Substitutions in an antibody Fv against the regulatory protein ArsR

Target, ArsR: MTRLNEILYALSDTTRLRILNILAHREQNVSSLVHLIQESQPKVSRHLAYLKNVGLIEARNHAQKRIYSIKEDVFEKYPFLKALIQDLAKVDIFANDLRLLSSLS

Starting Fv: VH: QVQLVQSGAEVKKPGSSVKVSCKASGYSSRRTYVSWVRQAPGQGLEYLGIINAWLGSTNYNEKFKGRVTITADKSTSTAYMELSSLRSEDTAVYYCARLNESISSPNYNQYVWGQGTMVTVSS VL: DVVMTQSPLSLPVTLGQPASISCRSSQSLLLSNGKTNVYWFQQRPGQSPRRLIYEVSKRDSGVPDRFSGSGSGTDFTLKISRVEAEDVGVYYCMQFDVLSSTFGQGTKLEIK

Predicted starting complex, target first:
Amino acid sequence: MTRLNEILYALSDTTRLRILNILAHREQNVSSLVHLIQESQPKVSRHLAYLKNVGLIEARNHAQKRIYSIKEDVFEKYPFLKALIQDLAKVDIFANDLRLLSSLS
Amino acid sequence: QVQLVQSGAEVKKPGSSVKVSCKASGYSSRRTYVSWVRQAPGQGLEYLGIINAWLGSTNYNEKFKGRVTITADKSTSTAYMELSSLRSEDTAVYYCARLNESISSPNYNQYVWGQGTMVTVSS
Amino acid sequence: DVVMTQSPLSLPVTLGQPASISCRSSQSLLLSNGKTNVYWFQQRPGQSPRRLIYEVSKRDSGVPDRFSGSGSGTDFTLKISRVEAEDVGVYYCMQFDVLSSTFGQGTKLEIK
């Protein structure tokens, strides 16, 4: 499977798209993502592992918390991802996720 | 502590454009929102729009859609607001305001305002 | 479009007395997570605004505890338990939304 095919397959799941959109706007720990997405922690963790394994997100430890973010170079490598995420704000489910980020939850 | 320093006052003629800069100094996080707000003399605060400084995505007040453009240069920690087709009613102090969304930052959730930039539009 | 309506627009207060400022939104601001992004700002004469309150009722760092926020749904209130001379200025409510934010008209607080 080509690298591009792996990325496109990762994007074919609505929950993974929601996670990517959230992380493009603000880094998060797992518990915050579970709260925002309203999915079980095992399911969110599996999606995070999948997105990390294909090289779209990264994790680091900070003050005993594991913090996830969009990998620094991903938009330079794949400009179409930046355009996709910018357009997601026009779709209700993803727009609502951004409103929840404003609530500091 | 983060400070927002805006460009200097401007005097413009009707029909022209103005571009105001807003530079973050001190500790700065790439994962921030920058909002633009104006205040006409003796009037209240009016929201213009917001940019995600990391992603570059923008949202504008519909009243100004088509006349306002907000951009950011993350390499210089500077945001810009450009207002075109200026009218005398656009005479105001223009503020930038920054919300730090980086949860690992010591400045998380700080909401800081620039000093304001007076823009005068007169014929 | 969410409209934020403040009352009163002018608030003369005797020093040491309480003050109360109302803000009403044109629609519910309750998010699906049970939270609400309403901010209160203070603008002292000749100064930039300063956030006092976020998320309806949470004080920013350095804000005196005489300031309190409350409310839910469409009705929000800023209270000052004992007005001091340094509290003179204009107070704004704002609904914060990364897609569409709006301010109230402002309430000018003066010592009478």

HC and LC mark the binder's heavy and light chains, and numbering runs sequentially along each chain, not by an antibody scheme. Every structure and binding effect here comes from computation, and none has been measured.

The site has two parts. The heavy chain covers the target's His25, Arg26 and Glu27, reaching to Arg60, His62 and Ile67 with CDR-H3 and to Glu72 with CDR-H1 and CDR-H2. The light chain lies along the target's last helix and tail, from Ala95 to Ser103. Each mutant is made from the best design so far, the incumbent, and compared with it.

Should the binder carry HC Arg30→Lys, its predicted affinity holds about steady. In CDR-H1, the arginine rests against target Glu72 and forms a salt bridge with it. Lysine keeps the bridge without the packing, so that packing seems to add little. The starting design remains the incumbent.

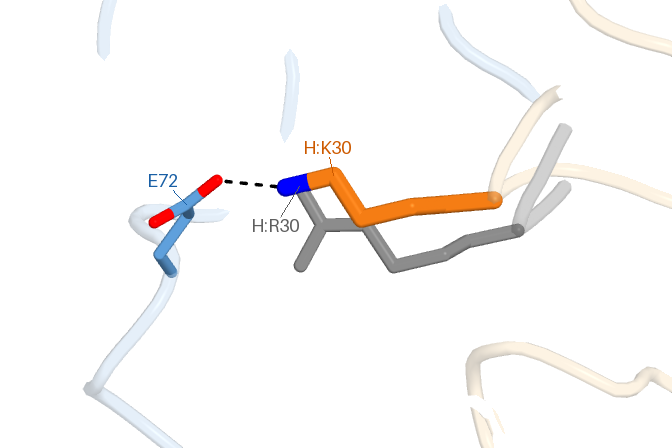
HC Arg30→Lys beside target Glu72, with the old side chain in gray, the new one in orange and the target in blue. Here and below, any dashes link polar atoms that lie close in one sampled model; a bond that most other predictions lack is treated as absent in the text.

Predicted affinity after LC Leu99→Asp stands below the incumbent's. This CDR-L3 leucine lies against target Ala95 and Arg99, and the mutant cannot be placed reliably on the target. An acid might look like a partner for that arginine, but losing nonpolar contact and stripping water from a carboxylate probably cost more.

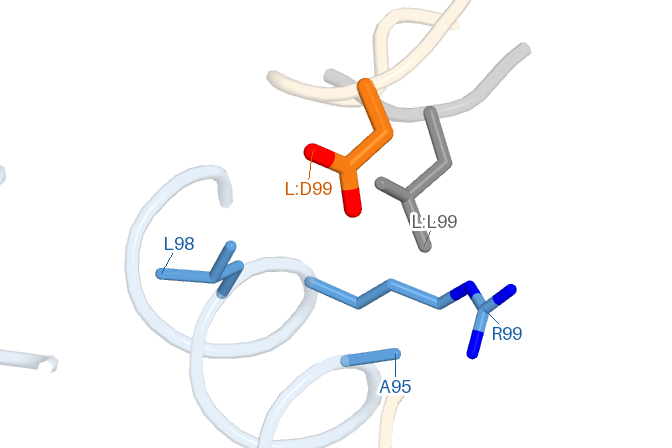
LC Leu99→Asp laid onto the earlier design's pose, with target Ala95, Leu98 and Arg99.

With LC Leu99→Glu, modelled binding deteriorates sharply versus the incumbent. Again, no trustworthy pose replaces the leucine's contacts with target Ala95 and Arg99. The extra methylene does not rescue the acid, which suggests that charge, more than reach, is the trouble.

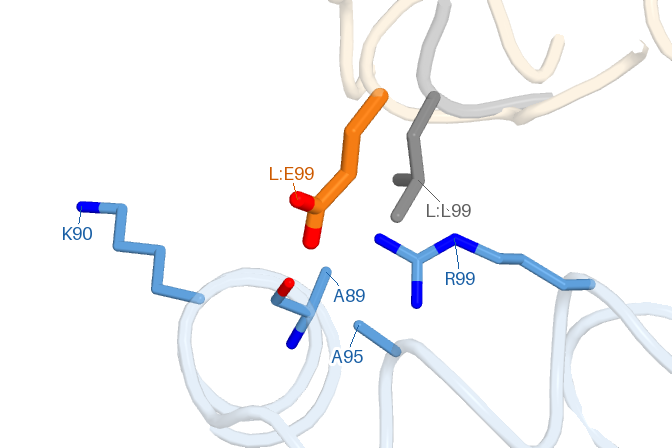
LC Leu99→Glu with target Ala89, Lys90, Ala95 and Arg99.

Following LC Leu99→Trp, the Fv is predicted to bind more tightly. The indole settles on target Leu98 in place of the leucine's contacts with Ala95 and Arg99, while LC Leu31 loses touch with target Leu100. A hydrophobic side chain appears to suit this face of the helix. This mutant becomes the incumbent.

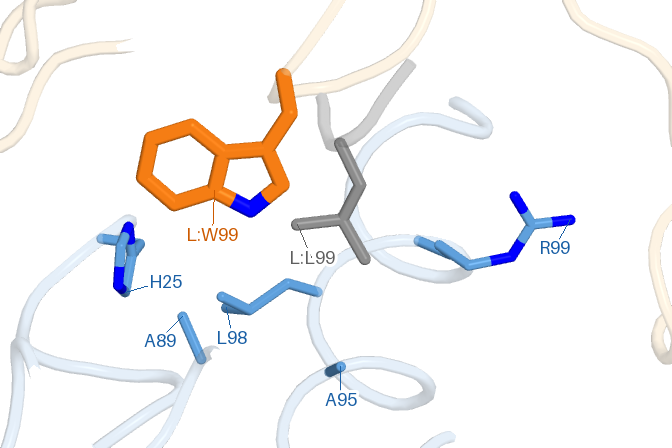
LC Leu99→Trp with target His25, Ala89, Ala95, Leu98 and Arg99.

There is reason to expect that LC Tyr39→Phe makes binding weaker. Neither ring has a steady target contact from this CDR-L1 position, yet HC Ser104 loses its backbone and side-chain hydrogen bonds to target Glu27. The effect may be indirect, and the local contacts do not explain it. Tyrosine stays.

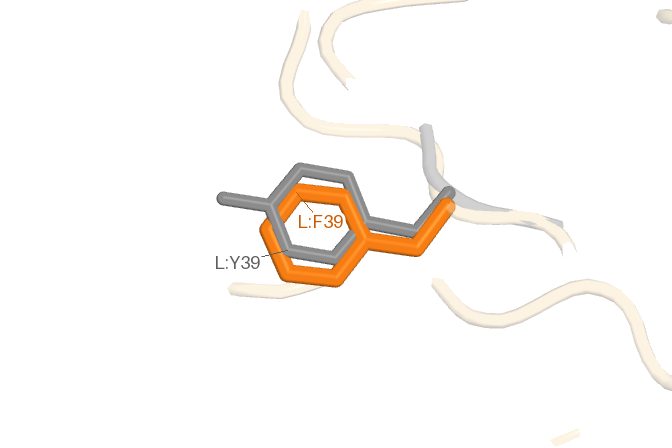
LC Tyr39→Phe with the old binder laid onto the new pose and no target residue close enough to draw.

Should the binder carry LC Asn37→Gln, its computed affinity falls steeply. The CDR-L1 asparagine hydrogen-bonds to the backbone of target Ser102 and sits against Ser103, whereas the mutant has no dependable pose. Glutamine offers the same amide one carbon farther out, likely too far for a backbone partner with little freedom to adjust.

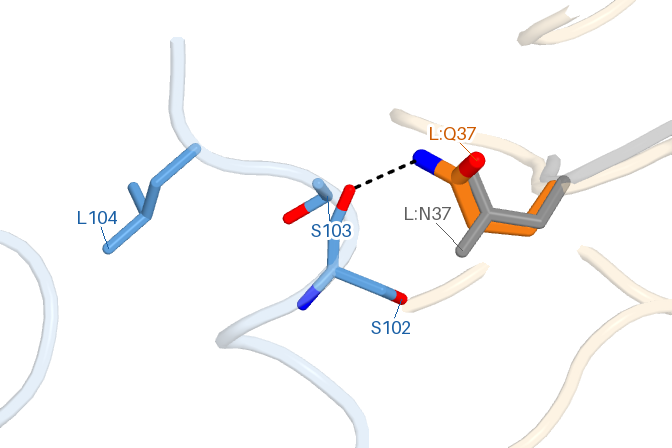
LC Asn37→Gln with target Ser102, Ser103 and Leu104.

Modelled affinity after LC Asn33→Ala stands far below the incumbent's. This asparagine, also in CDR-L1, touches target Leu100 and hydrogen-bonds to Ser103. The mutant's placement is uncertain, but a methyl group cannot make that bond and offers less surface, which plausibly explains the drop.

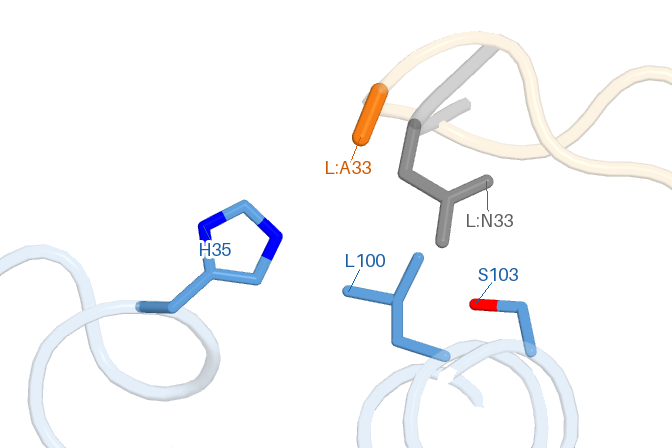
LC Asn33→Ala with target His35, Leu100 and Ser103.

With HC Gly56→Gln, predicted binding deteriorates. Both residues only graze target Lys82 and Gln86 from CDR-H2, and a new contact between LC Leu31 and target Arg99 does not account for a loss. The loop may need glycine's backbone freedom, though that is conjecture. The incumbent is kept.

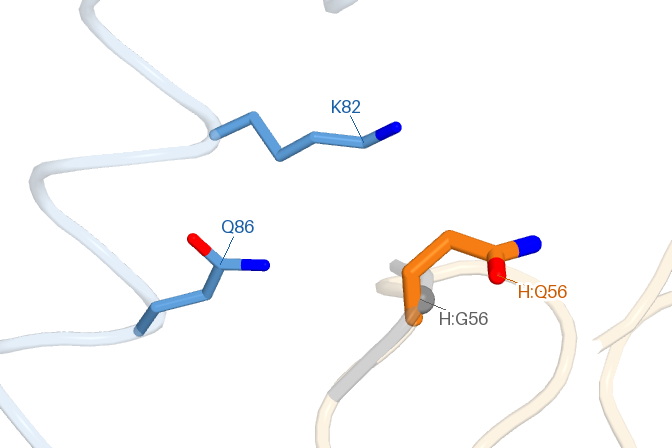
HC Gly56→Gln with target Lys82 and Gln86.

Following LC Val98→Leu, the Fv is expected to bind about as tightly as the incumbent. The longer CDR-L3 side chain trades target Leu98 for Leu101, and HC Ile103 picks up target Gln28. One hydrophobic contact for another looks like an even exchange, and valine stays.

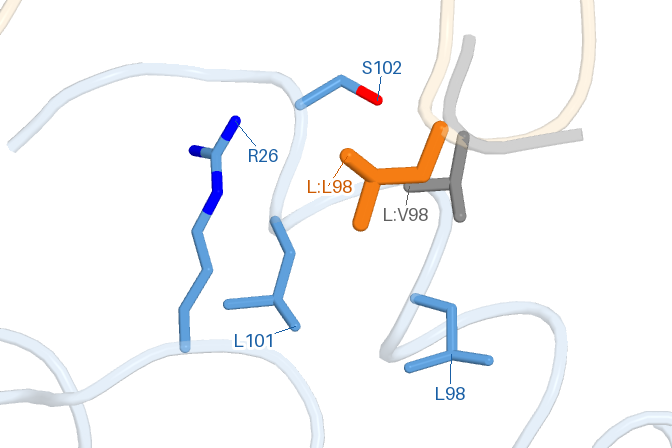
LC Val98→Leu with target Arg26, Leu98, Leu101 and Ser102.

There is reason to expect that HC Glu101→Met makes binding stronger. The CDR-H3 glutamate lies against target Arg26 and forms a salt bridge with it. Methionine gives up the bridge but keeps the packing, hydrogen-bonds to that arginine through its own backbone, and reaches target Ser102 and Leu104. Target Leu104 also gains contact with HC Tyr108 and a hydrogen bond between its backbone and LC Glu55, although HC Trp54 leaves target Phe75. A flexible nonpolar chain that helps enclose the tail seems worth more than the charge pair. This mutant is the new incumbent.

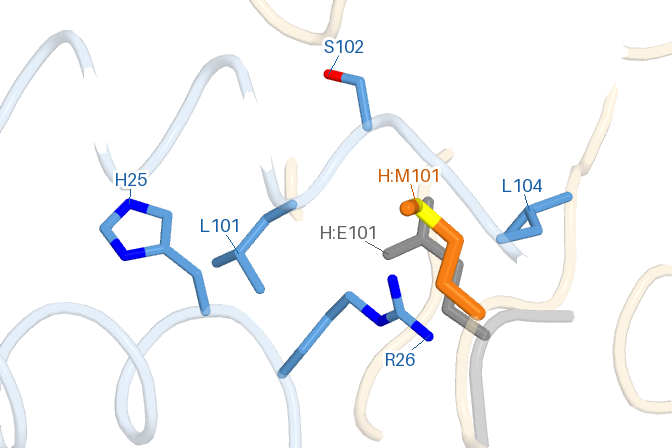
HC Glu101→Met with target His25, Arg26, Leu101, Ser102 and Leu104.

Should the binder carry HC Ser104→His, its predicted affinity falls a long way. This CDR-H3 serine hydrogen-bonds to target Glu27 through both backbone and hydroxyl, bonds to Arg60, and touches His62. Histidine lies against target Glu27, His62 and Ile67 but bonds only to His62. Contacts also shuffle across the other heavy-chain loops, with HC Arg31 gaining a salt bridge to target Glu27 and HC Leu55 leaving target His25. The ring is probably too bulky for the polar network that serine fits.

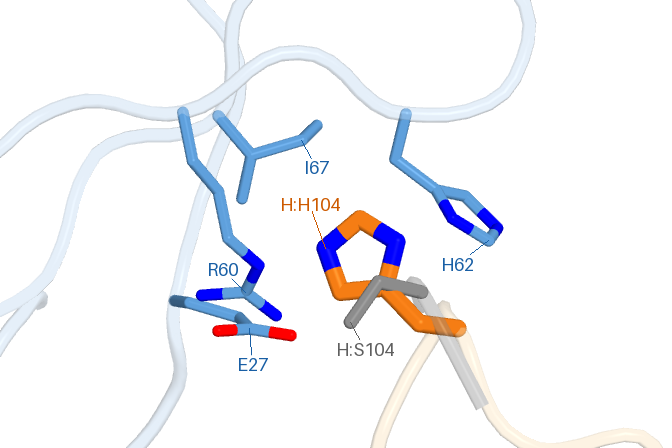
HC Ser104→His with target Glu27, Arg60, His62 and Ile67.

Computed affinity after HC Arg30→Leu stands roughly level with the incumbent's. Leucine still rests on target Glu72 but cannot form the salt bridge. Taken with the lysine mutant, this suggests that neither the charge nor the exact shape is critical in these backgrounds. Arginine is retained.

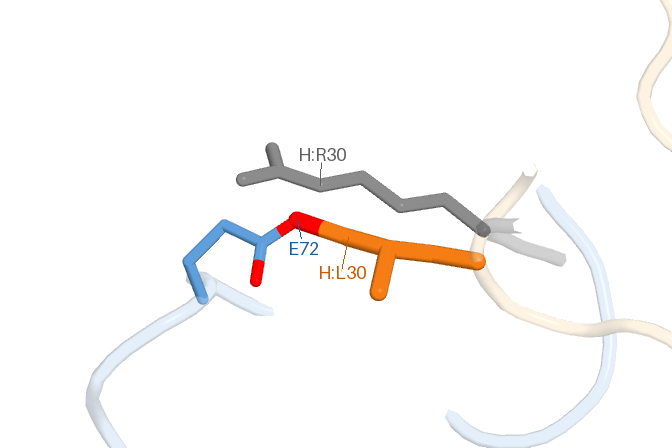
HC Arg30→Leu with target Glu72.

With HC Arg31→Gly, modelled binding improves over the incumbent. The arginine's hydrogen bond to the backbone of target Ile70 gives way to a main-chain bond between the glycine and target His25. HC Arg30 takes over the Ile70 bond, HC Asn52 bonds to the backbone of target His25, and HC Leu55 meets target Ala24, while LC Asn37 stops packing against target Ser102. Removing the long side chain apparently lets CDR-H1 and its neighbours seat more closely. The substitution is carried forward.

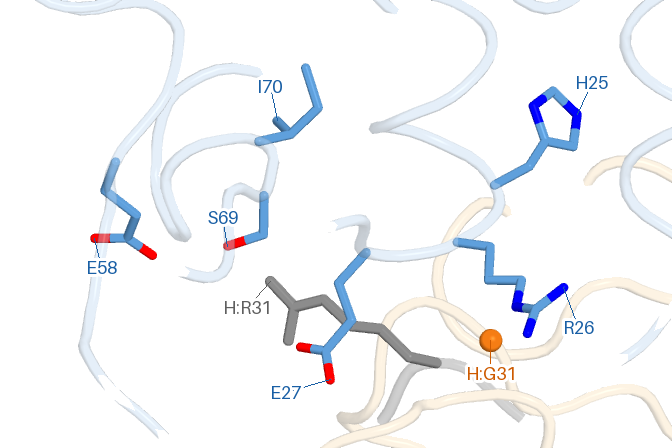
HC Arg31→Gly with target His25, Arg26, Glu27, Glu58, Ser69 and Ile70.

Following LC Tyr39→Asp, the Fv is predicted to bind about as tightly as before. Tyrosine now just brushes target Leu104, and aspartate makes no lasting contact. Elsewhere, LC Lys35 bonds to the backbone of target Ser105 and LC Val98 meets target Leu98. It is unclear why aspartate is tolerated when phenylalanine is not, though the backgrounds differ. The incumbent stands.

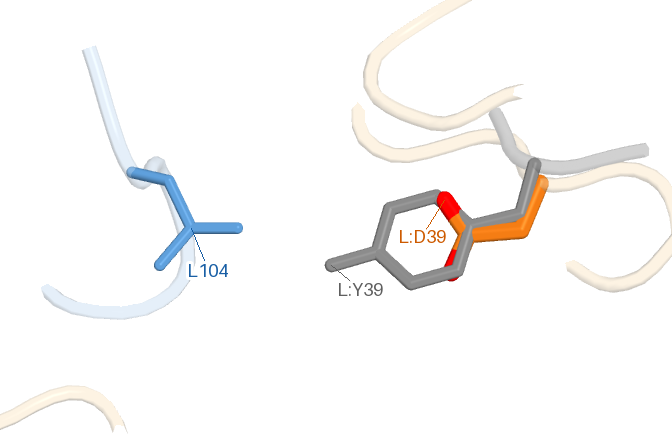
LC Tyr39→Asp with target Leu104.

There is reason to expect that LC Trp99→Leu, a return to the starting residue, makes binding stronger. Tryptophan here touches target Ala89, Ala95, Leu98 and Arg99 and bonds to the Ala95 backbone. Leucine loses that bond and the Ala89 contact but keeps the rest, and neighbouring LC Val98 gains contact with target Leu98. Since the same pair ranks the other way earlier, the intervening heavy-chain substitutions may have changed which size fits best. This mutant takes over as incumbent.

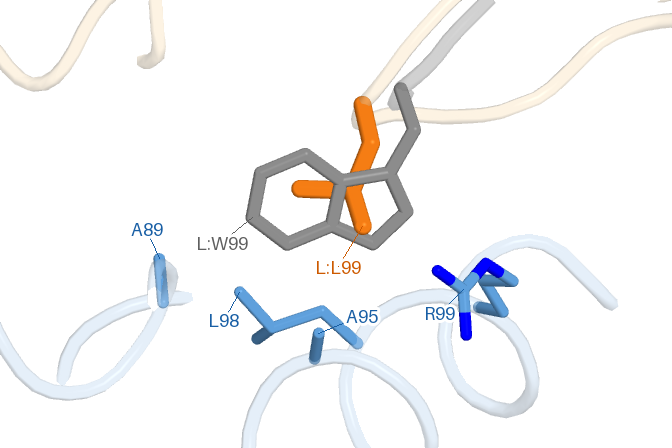
LC Trp99→Leu with target Ala89, Ala95, Leu98 and Arg99.

Should the binder carry HC Gly31→Asp, its modelled affinity holds about steady. In place of glycine's bond to target His25, aspartate lies against target Arg26 and bonds to the backbone of Glu27, close to that residue's like charge. HC Tyr33 gains a bond to the target's His25 backbone, and HC Arg30 loses a salt bridge with target Glu58. Gains and losses seem to cancel, and glycine stays.

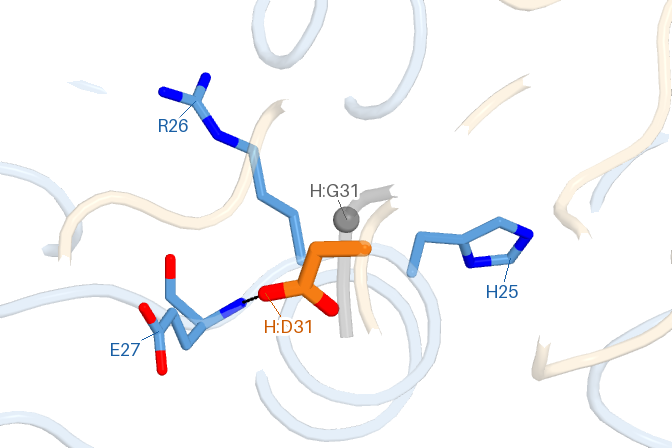
HC Gly31→Asp with target His25, Arg26 and Glu27.

Predicted affinity after HC Tyr108→Leu stands below the incumbent's. The CDR-H3 tyrosine hydrogen-bonds to target Arg26 and leans on Leu104, while leucine holds neither. Backbone bonds from HC Gly31 to target His25 and from HC Ile103 to target Glu27 also go, despite gains at HC Leu55 and LC Asp97. Linking the two parts of the site likely takes tyrosine's reach and hydroxyl.

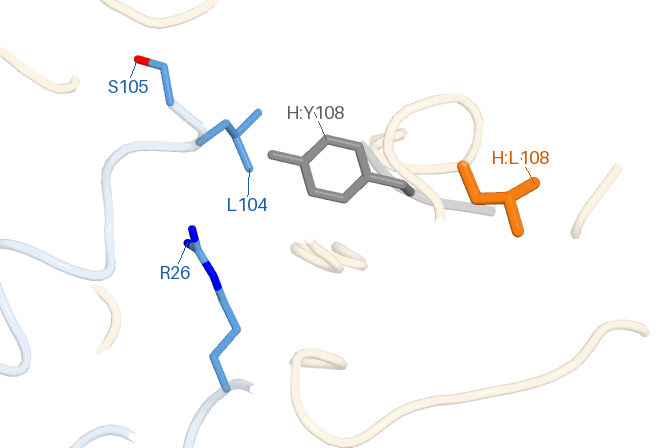
HC Tyr108→Leu with target Arg26, Leu104 and Ser105.

With LC Lys35→Arg, computed binding holds about steady versus the incumbent. Both CDR-L1 side chains rest on target Ser103, and arginine adds a hydrogen bond to the Leu104 backbone. That bond may do little more than replace one to water. Lysine is kept.

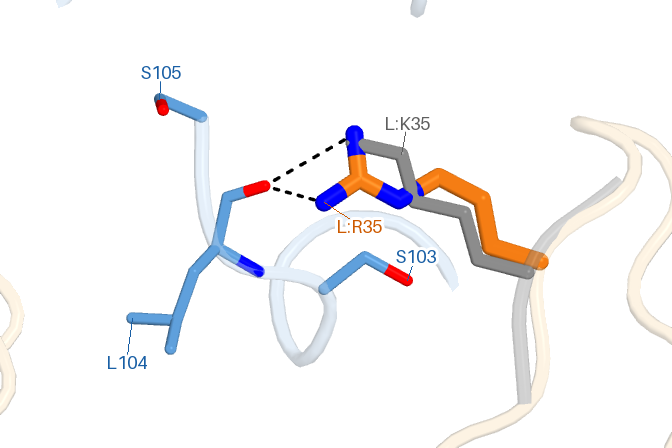
LC Lys35→Arg with target Ser103, Leu104 and Ser105.

The best design overall differs from the start by HC Arg31→Gly and HC Glu101→Met, with LC position 99 back at leucine. It is predicted to bind far better than the starting Fv, and its interface is modelled with confidence.

Final Fv: VH: QVQLVQSGAEVKKPGSSVKVSCKASGYSSRGTYVSWVRQAPGQGLEYLGIINAWLGSTNYNEKFKGRVTITADKSTSTAYMELSSLRSEDTAVYYCARLNMSISSPNYNQYVWGQGTMVTVSS VL: DVVMTQSPLSLPVTLGQPASISCRSSQSLLLSNGKTNVYWFQQRPGQSPRRLIYEVSKRDSGVPDRFSGSGSGTDFTLKISRVEAEDVGVYYCMQFDVLSSTFGQGTKLEIK

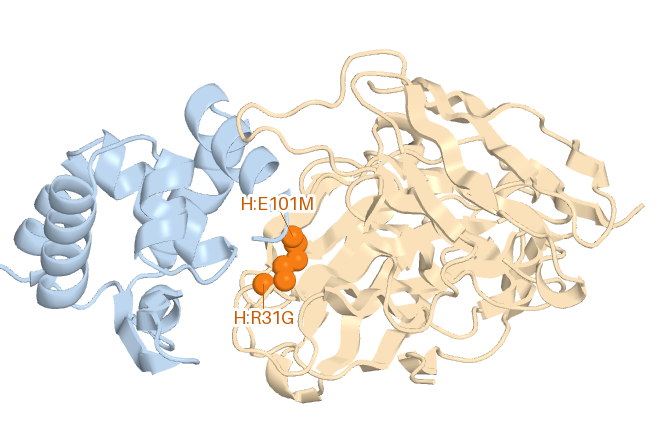
The whole final complex, with the target in pale blue, the binder in pale orange and side chains that differ from the start as orange spheres.

The predictions favor a binder that holds the target's His25 to Glu27 stretch and its C-terminal tail together. In CDR-H3, that means methionine over glutamate at HC 101 and tyrosine at HC 108, each spanning target Arg26 and Leu104, plus a small hydroxyl at HC 104 for target Glu27 and Arg60. At HC 31 they favor a short residue over arginine, with glycine and aspartate about equal. On the light chain they favor asparagines at LC 33 and LC 37 for hydrogen bonds to target Ser103 and Ser102, and a hydrophobic residue at LC 99 against the last helix, with leucine preferred in the final background.

HC 30, LC 35 and LC 98 tolerate the substitutions tried, with no predicted gain. The predictions argue against acids at LC 99, a longer amide at LC 37, alanine at LC 33, a bulky ring at HC 104 and leucine at HC 108. They also disfavor glutamine at HC 56 and phenylalanine at LC 39, so a position with little target contact is not necessarily free to change.